A glutamate on a short loop of the target, an AsnC family protein from Salipiger, sat where both chains of an antibody Fv converged, with a basic side chain reaching it from each.

Target sequence: MTTCVFVQIRCTPGTTYKVAEDIALKEIHSELYSTSGEWDLLVKLYIPDDADIGHYINENLADVKHIERTLTTLTFKAF

Starting Fv: VH: EVQLLESGGGLVQPGGSLRLSCAASGFTFGANPMSWVRQAPGKGLEWVSAIIWFTGSSYYADSVKGRFTISRDNSKNTLYLQMNSLRAEDTAVYYCAKKDRGPKYWGQGTLVTVSS VL: DIQMTQSPSSLSASVGDRVTITCRASQSVRYYLNWYQQKPGKAPKLLIYAAKNLSSGVPSRFSGSGSGTDFTLTISSLQPEDFATYYCQQHYDPDNRTFGQGTKVEIK

Modelled complex:
Amino acid sequence: MTTCVFVQIRCTPGTTYKVAEDIALKEIHSELYSTSGEWDLLVKLYIPDDADIGHYINENLADVKHIERTLTTLTFKAF
Amino acid sequence: EVQLLESGGGLVQPGGSLRLSCAASGFTFGANPMSWVRQAPGKGLEWVSAIIWFTGSSYYADSVKGRFTISRDNSKNTLYLQMNSLRAEDTAVYYCAKKDRGPKYWGQGTLVTVSS
Amino acid sequence: DIQMTQSPSSLSASVGDRVTITCRASQSVRYYLNWYQQKPGKAPKLLIYAAKNLSSGVPSRFSGSGSGTDFTLTISSLQPEDFATYYCQQHYDPDNRTFGQGTKVEIK
Repeated sequence: MTTCVFVQIRCTPGTTYKVAEDIALKEIHSELYSTSGEWDLLVKLYIPDDADIGHYINENLADVKHIERTLTTLTFKAF
Repeated sequence: EVQLLESGGGLVQPGGSLRLSCAASGFTFGANPMSWVRQAPGKGLEWVSAIIWFTGSSYYADSVKGRFTISRDNSKNTLYLQMNSLRAEDTAVYYCAKKDRGPKYWGQGTLVTVSS
Repeated sequence: DIQMTQSPSSLSASVGDRVTITCRASQSVRYYLNWYQQKPGKAPKLLIYAAKNLSSGVPSRFSGSGSGTDFTLTISSLQPEDFATYYCQQHYDPDNRTFGQGTKVEIK
């Protein structure tokens, strides 16, 4: 079983496409978008239920340069 | 519907060159990473190369680094693999694939035979 | 290079059987592990991505488990159309995206 999670990412100015490339190479996301407003990228993930969600996200993003901050949103039910 | 069609395979001598083409339709060609995977006759799958469309960054297996070049022409919706300094061990069916969390959509393949 | 070893190399099973295929990495690939199905004369088809996530359009009888070095593909009730060769692939290293050698599943 897996849990659906959204991660919003703020990138250093001018680096959004490089950050997106580094995430795309991991091939773990369901969807990846560039976005307007205060966030630059939106990542949809399905995380295995036996994984620590925070650890899973940190491990996959720790080696990605140019990330200034992230916001992770857990989901509970899809309608 | 996503469709991928490889072409350009054939018989070539060792040390020779070929350029493979992959004609793509049914999606925005530049929106997703694309790759080449090969399969020697009667053998398993081997990843060859990938390209990230929005940066143009290219990645290669060690076995082909320096000899093969992946590229694309977005105006023709075509992915290319330029293969130089071909060796007998490059003999395989070559597939192009469109990634969507791994290579998900694949062409039918084009055979490359490298022999004297 | 990260080596991927599949077990068994081949198996025969009856329709309705539970089939388990394993894949072992020579070092941790975390969750960067895909499973593919290839039928004779056809291009491969993605079944599972990120070790456990079912690709869209893949029947729910397929499931993946594991992380790190040990991974399993399970078919809960084997169907006649599941006759194929199955491959795991790691992509932890972007320049070394190795496949396992394959597991051939034959229907008795």

That glutamate was E27. Binder residues carry the prefix HC (heavy chain) or LC (light chain), unprefixed residues are the target's, and numbering is sequential along each chain. All structures and binding outcomes here were computed, and none was measured.

## Design 1: LC 50

LC A50->W ranked worse than the starting Fv, the first incumbent. The alanine had rested against I28, and with tryptophan no reliable binding arrangement emerged. The large ring may simply have lacked room.

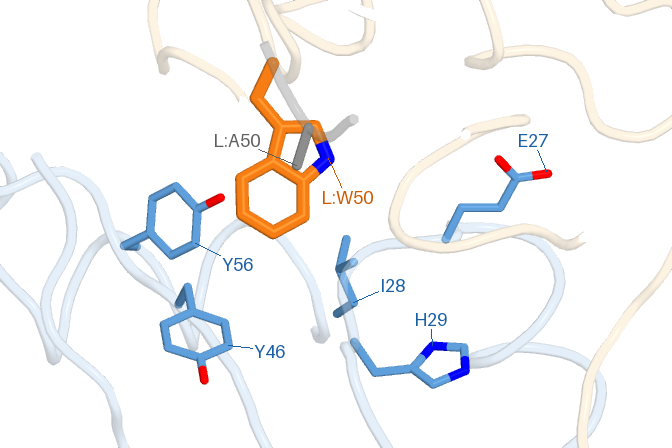
LC A50->W is shown near I28 and Y46, with the old side chain gray, the new one orange and target residues blue. Dashes in these pictures mark polar contacts in a single prediction; the text follows the consensus of the predictions, so the two can differ.

## Design 2: HC 54, 59 and 101

HC F54->Q, HC Y59->F and HC R101->T together left the ranking about level. Glutamine gave up the ring's packing on Y17, A20 and E21, HC F59 kept L25 but could not hydrogen-bond to E21, and threonine still met S30. New packing of HC W53 on E21 may have offset the losses.

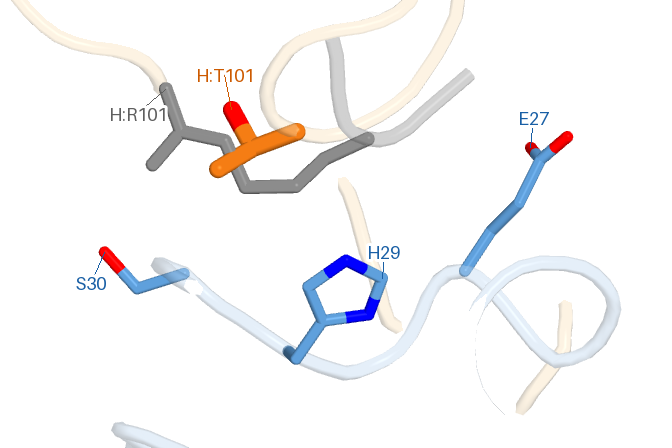
HC R101->T is shown beside E27, H29 and S30.

## Design 3: HC 54, 57 and 101

With HC F54->M, HC S57->F and HC R101->K, the Fv was predicted to bind far worse. The original residues had covered Y17, A20 and E21, hydrogen-bonded to E21 and touched S30, respectively. The mutant could not be placed reliably, so its contacts offered no explanation.

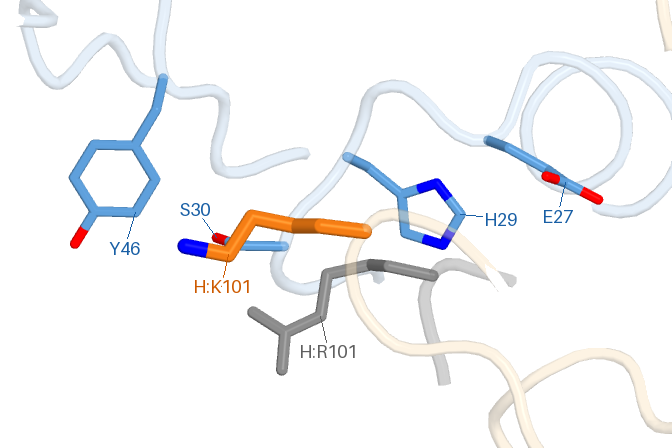
HC R101->K is shown with H29, S30 and Y46.

## Design 4: LC 91

LC H91->L ranked far better and became the incumbent. Leucine kept the histidine's packing on K26 and E27 while dropping its hydrogen bond to the K26 backbone, suggesting that a nonpolar fit mattered more here. Nearby, LC R30 gained packing on A62 and D63, and LC Y32 traded a hydrogen bond to K26 for one to the N60 backbone.

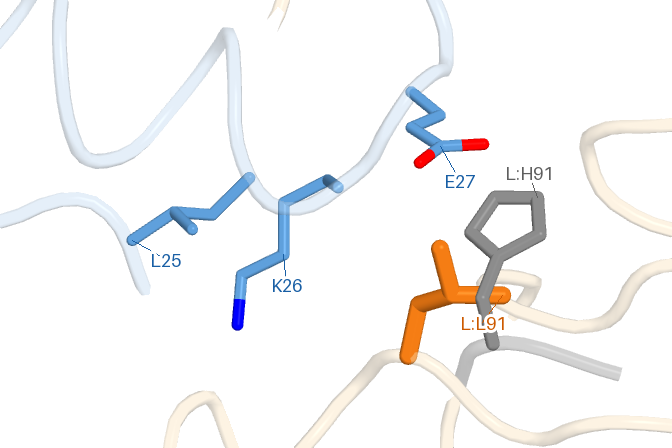
LC H91->L is shown against L25, K26 and E27.

## Design 5: HC 52

The predicted effect of HC I52->V was neutral, and it was not kept. Valine, one carbon smaller, lay against E21 and L25 as isoleucine had, while HC P33 gained contact with L25.

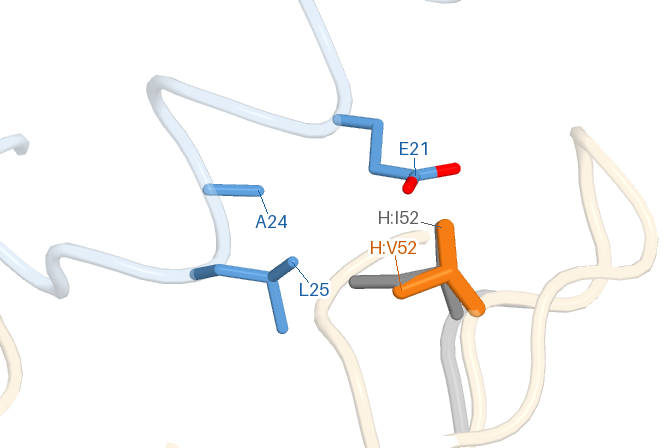
HC I52->V is shown beside E21, A24 and L25.

## Design 6: HC 52, LC 30 and 52

Combining HC I52->R, LC R30->K and LC K52->Y had a strongly negative predicted effect. The new arginine formed a salt bridge with D22 but approached the like-charged K18, and the Fv shifted on the target. LC K30 lacked the old salt bridges to E59 and D63, while LC Y52 kept contact with P48. Either disturbance of charge pairing could have contributed.

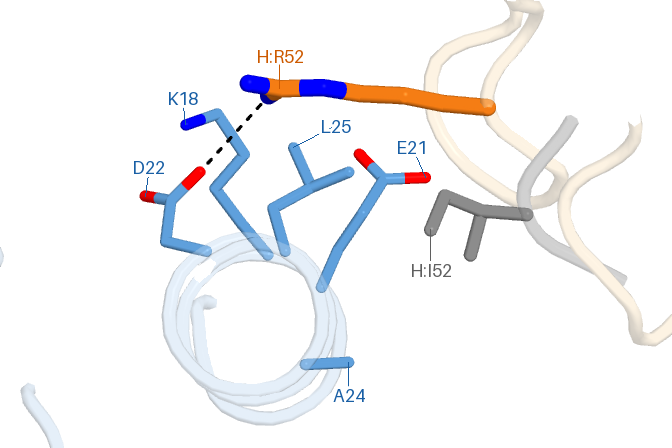
HC I52->R is shown with K18, E21, D22 and L25.

## Design 7: LC 91

LC L91->R was predicted to bind far worse. Packing on K26 and E27 gave way to a salt bridge with E27, and HC K104 lost its own bridge to that glutamate. With histidine and arginine both behind leucine, this position appeared to favor a compact hydrophobic side chain.

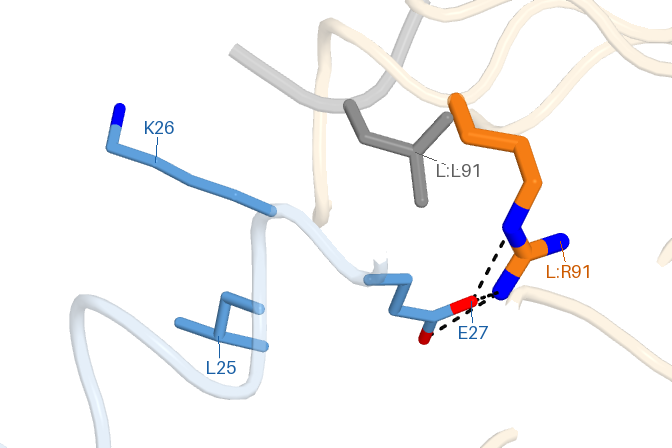
LC L91->R is shown beside K26 and E27.

## Design 8: HC 54

On its own, HC F54->M ranked worse. Phenylalanine had spread over Y17, A20 and E21, whereas methionine only grazed A20, and HC T55 lost its hydrogen bond to E21. A flat ring probably suited this helix face. Glutamine had been tolerated in design 2, but alongside other mutations and a new contact from HC W53.

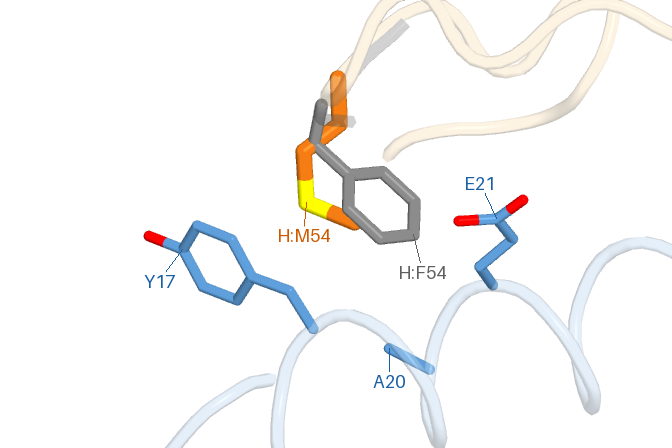
HC F54->M is shown over Y17, A20 and E21.

## Design 9: HC 32 and 59, LC 97

The predicted effect of HC N32->K, HC Y59->F and LC R97->L was negative. The HC mutations removed hydrogen bonds to H29 and E21, while the LC mutation removed a salt bridge to E27 and a hydrogen bond to the L25 backbone. These polar losses plausibly added up, though their shares could not be separated.

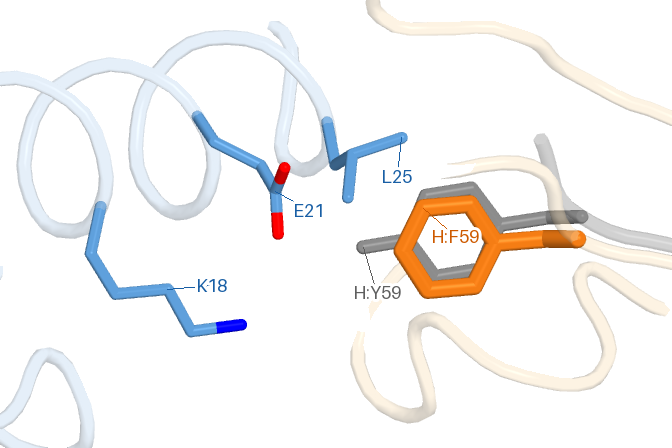
HC Y59->F is shown near K18, E21 and L25.

## Design 10: HC 99

HC K99->R ranked level with the incumbent, which stayed. Arginine preserved the lysine's hydrogen bond to the H29 backbone and added one to the E27 backbone, with no evident benefit.

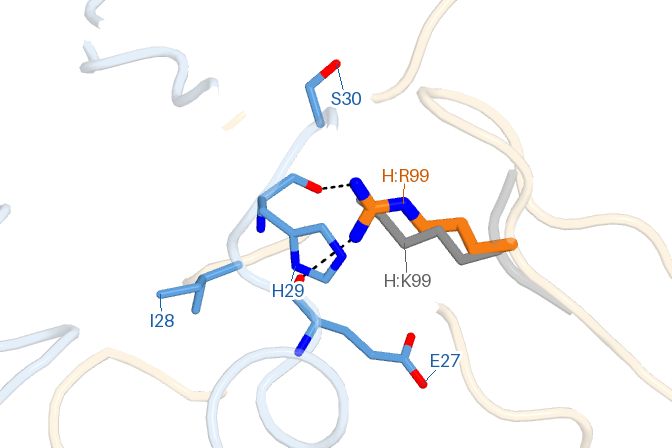
HC K99->R is shown along E27, I28 and H29.

## Design 11: HC 52 and 101, LC 53

HC I52->V, HC R101->N and LC N53->T made no clear predicted difference and were not retained. Valine again met E21 and L25. Asparagine reached E31 and the L32 backbone, where arginine had only brushed H29 and S30. Threonine kept the hydrogen bonds to Y56 and the Y46 backbone but lost contact with P48.

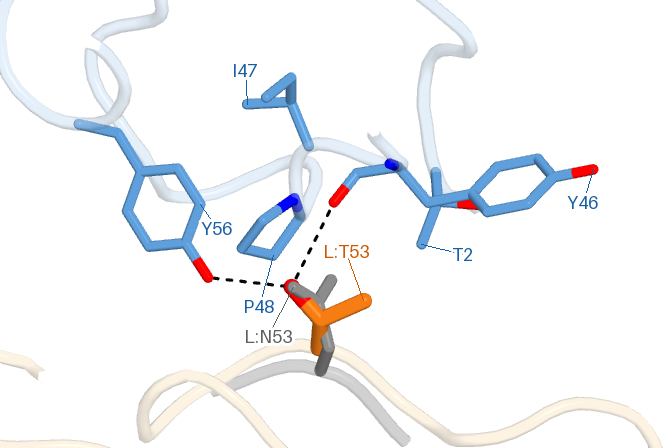
LC N53->T is shown with Y46, P48 and Y56.

## Design 12: HC 104

After HC K104->Y, the ranking was essentially unchanged and the incumbent stood. Tyrosine replaced a salt bridge to E27 with a hydrogen bond and packing, apparently an even exchange.

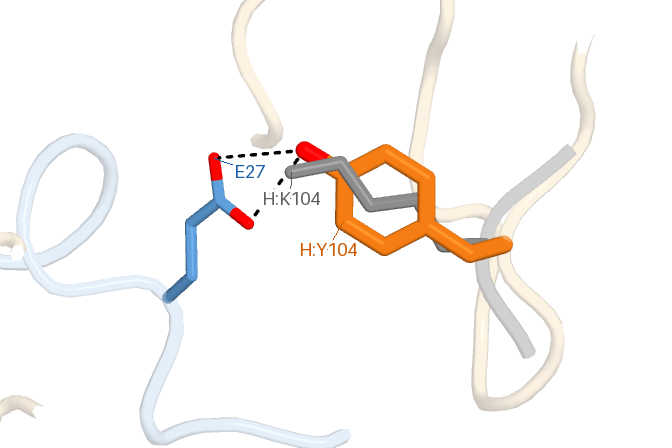
HC K104->Y is shown next to E27.

## Design 13: LC 31, 34 and 94

LC Y31->R, LC N34->Y and LC P94->G ranked far worse. Arginine gained a salt bridge to E59, but LC R30 lost its own. LC Y34 hydrogen-bonded to the K26 backbone instead of E27, which also lost its bridge to HC K104, and glycine gave up a faint contact with L25. The new side chains may have disrupted established pairings.

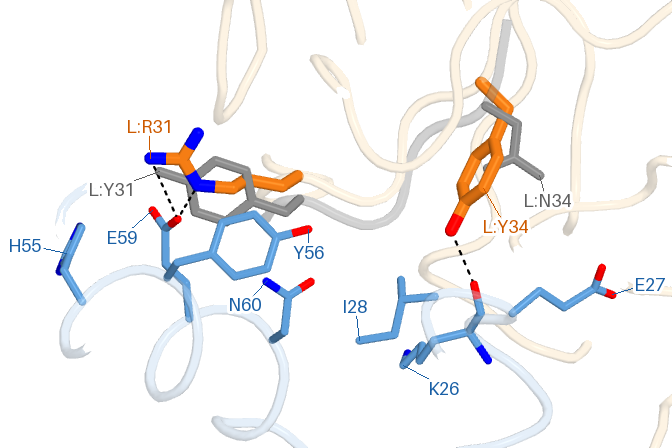
LC Y31->R and LC N34->Y are shown with K26, E27, Y56 and E59.

## Design 14: LC 49

The framework mutation LC Y49->S had a negative predicted effect. Tyrosine had leaned on I28, while serine only skimmed E27, probably leaving the hydrophobic isoleucine less covered.

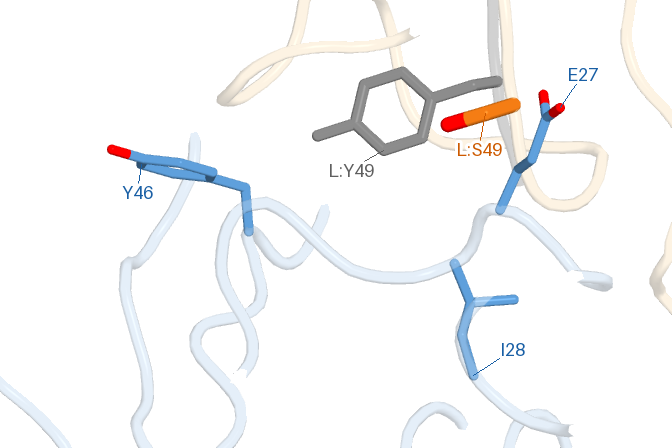
LC Y49->S is shown near E27, I28 and Y46.

## Design 15: HC 99 and 101, LC 52

An Fv with HC K99->W, HC R101->G and LC K52->L was predicted to bind better and became the incumbent. Tryptophan exchanged a hydrogen bond to the H29 backbone for packing on E27 and H29. Leucine kept P48 and added Y56, while glycine, like the arginine before it, hardly engaged H29 and S30. Broader packing was a likely reason, although no mutation was tested alone.

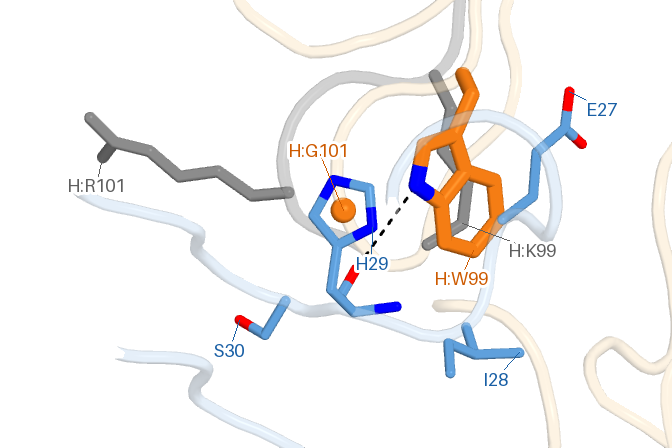
HC K99->W and HC R101->G are shown beside E27, H29 and S30.

## Design 16: HC 52 and 99, LC 30

HC I52->V, HC W99->R and LC R30->Y ranked worse. Valine kept the same partners, while arginine replaced packing on H29 with hydrogen bonds to the loop's backbone. Tyrosine still touched E59 and A62 but could not form salt bridges with E59 and D63. Since valine alone had been neutral, the other two mutations were likelier causes.

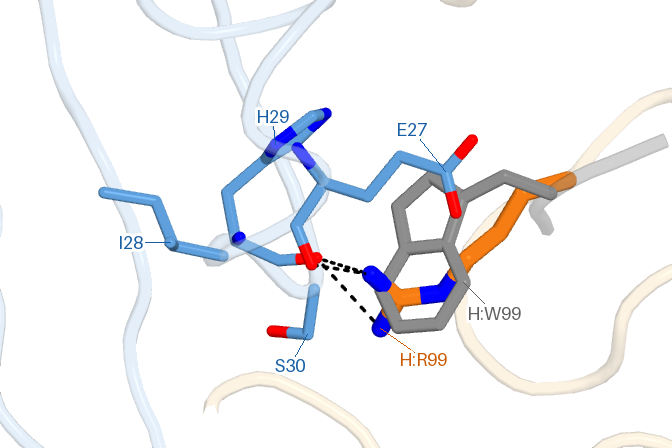
HC W99->R is shown with E27, I28 and H29.

## Design 17: HC 99, LC 30 and 31

For HC W99->R, LC R30->Y and LC Y31->L, the predicted effect was negative. Arginine gained a salt bridge to E27 but left H29, tyrosine retained only A62, and leucine exchanged H55 for N60. LC Y92 also lost its hydrogen bond to D63. The new bridge apparently could not make up for these losses.

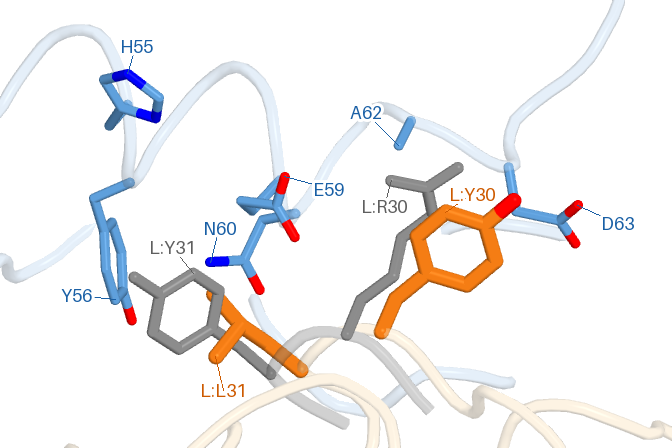
LC Y31->L and LC R30->Y are shown near H55, Y56, E59, A62 and D63.

## Design 18: HC 101, LC 49 and 92

With HC G101->T, LC Y49->L and LC Y92->K, predicted binding was far worse. Threonine reached E31, leucine still met I28, and lysine replaced the tyrosine's packing and hydrogen bond at D63 with a salt bridge. Packing was lost elsewhere, including HC W99 on H29, but the contacts did not clearly explain so large a drop.

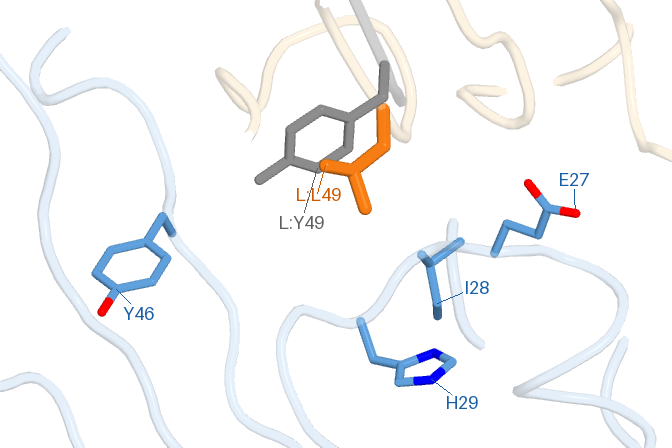
LC Y49->L is shown beside I28, H29 and Y46.

## What the predictions favored

Design 15 was the best overall, carrying LC H91->L, HC K99->W, HC R101->G and LC K52->L. It ranked far better than the start, and its interface was predicted with confidence.

Final Fv: VH: EVQLLESGGGLVQPGGSLRLSCAASGFTFGANPMSWVRQAPGKGLEWVSAIIWFTGSSYYADSVKGRFTISRDNSKNTLYLQMNSLRAEDTAVYYCAKWDGGPKYWGQGTLVTVSS VL: DIQMTQSPSSLSASVGDRVTITCRASQSVRYYLNWYQQKPGKAPKLLIYAALNLSSGVPSRFSGSGSGTDFTLTISSLQPEDFATYYCQQLYDPDNRTFGQGTKVEIK

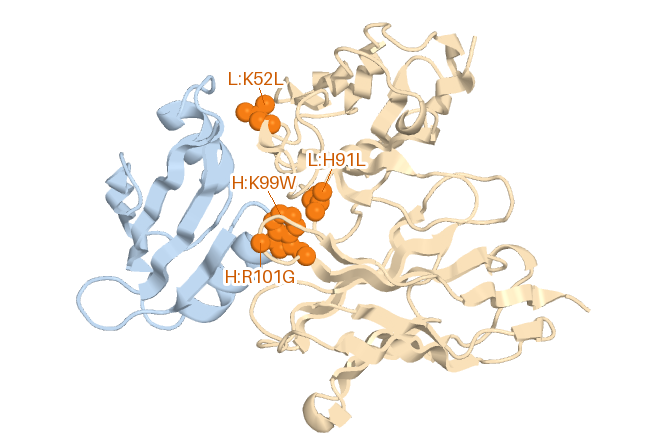
The whole final complex is shown with the target pale blue, the binder pale orange and the mutated side chains as orange spheres.

At the central loop, the predictions favored hydrophobic packing on E27, most clearly from leucine at LC 91 and probably from tryptophan at HC 99. The charge of E27 was met by LC R97, LC N34 and HC K104, where tyrosine also served. Neighboring I28 suited a small residue at LC 50 and a ring at LC 49.

On one flank, the E21 helix favored an aromatic at HC 54 and isoleucine or valine at HC 52, with hydroxyls at HC 57 and 59 supplying hydrogen bonds. On the other, the best design kept arginine at LC 30 for E59 and D63, tyrosines at LC 31, 32 and 92, and leucine at LC 52 over P48 and Y56, though none of these was tested alone.

The predictions disfavored bulk at LC 50, arginine at LC 91, and uncovering I28 or Y17 without replacement packing. Added salt bridges were no assurance of better predicted binding, especially when they displaced an existing partner or came at the cost of packing.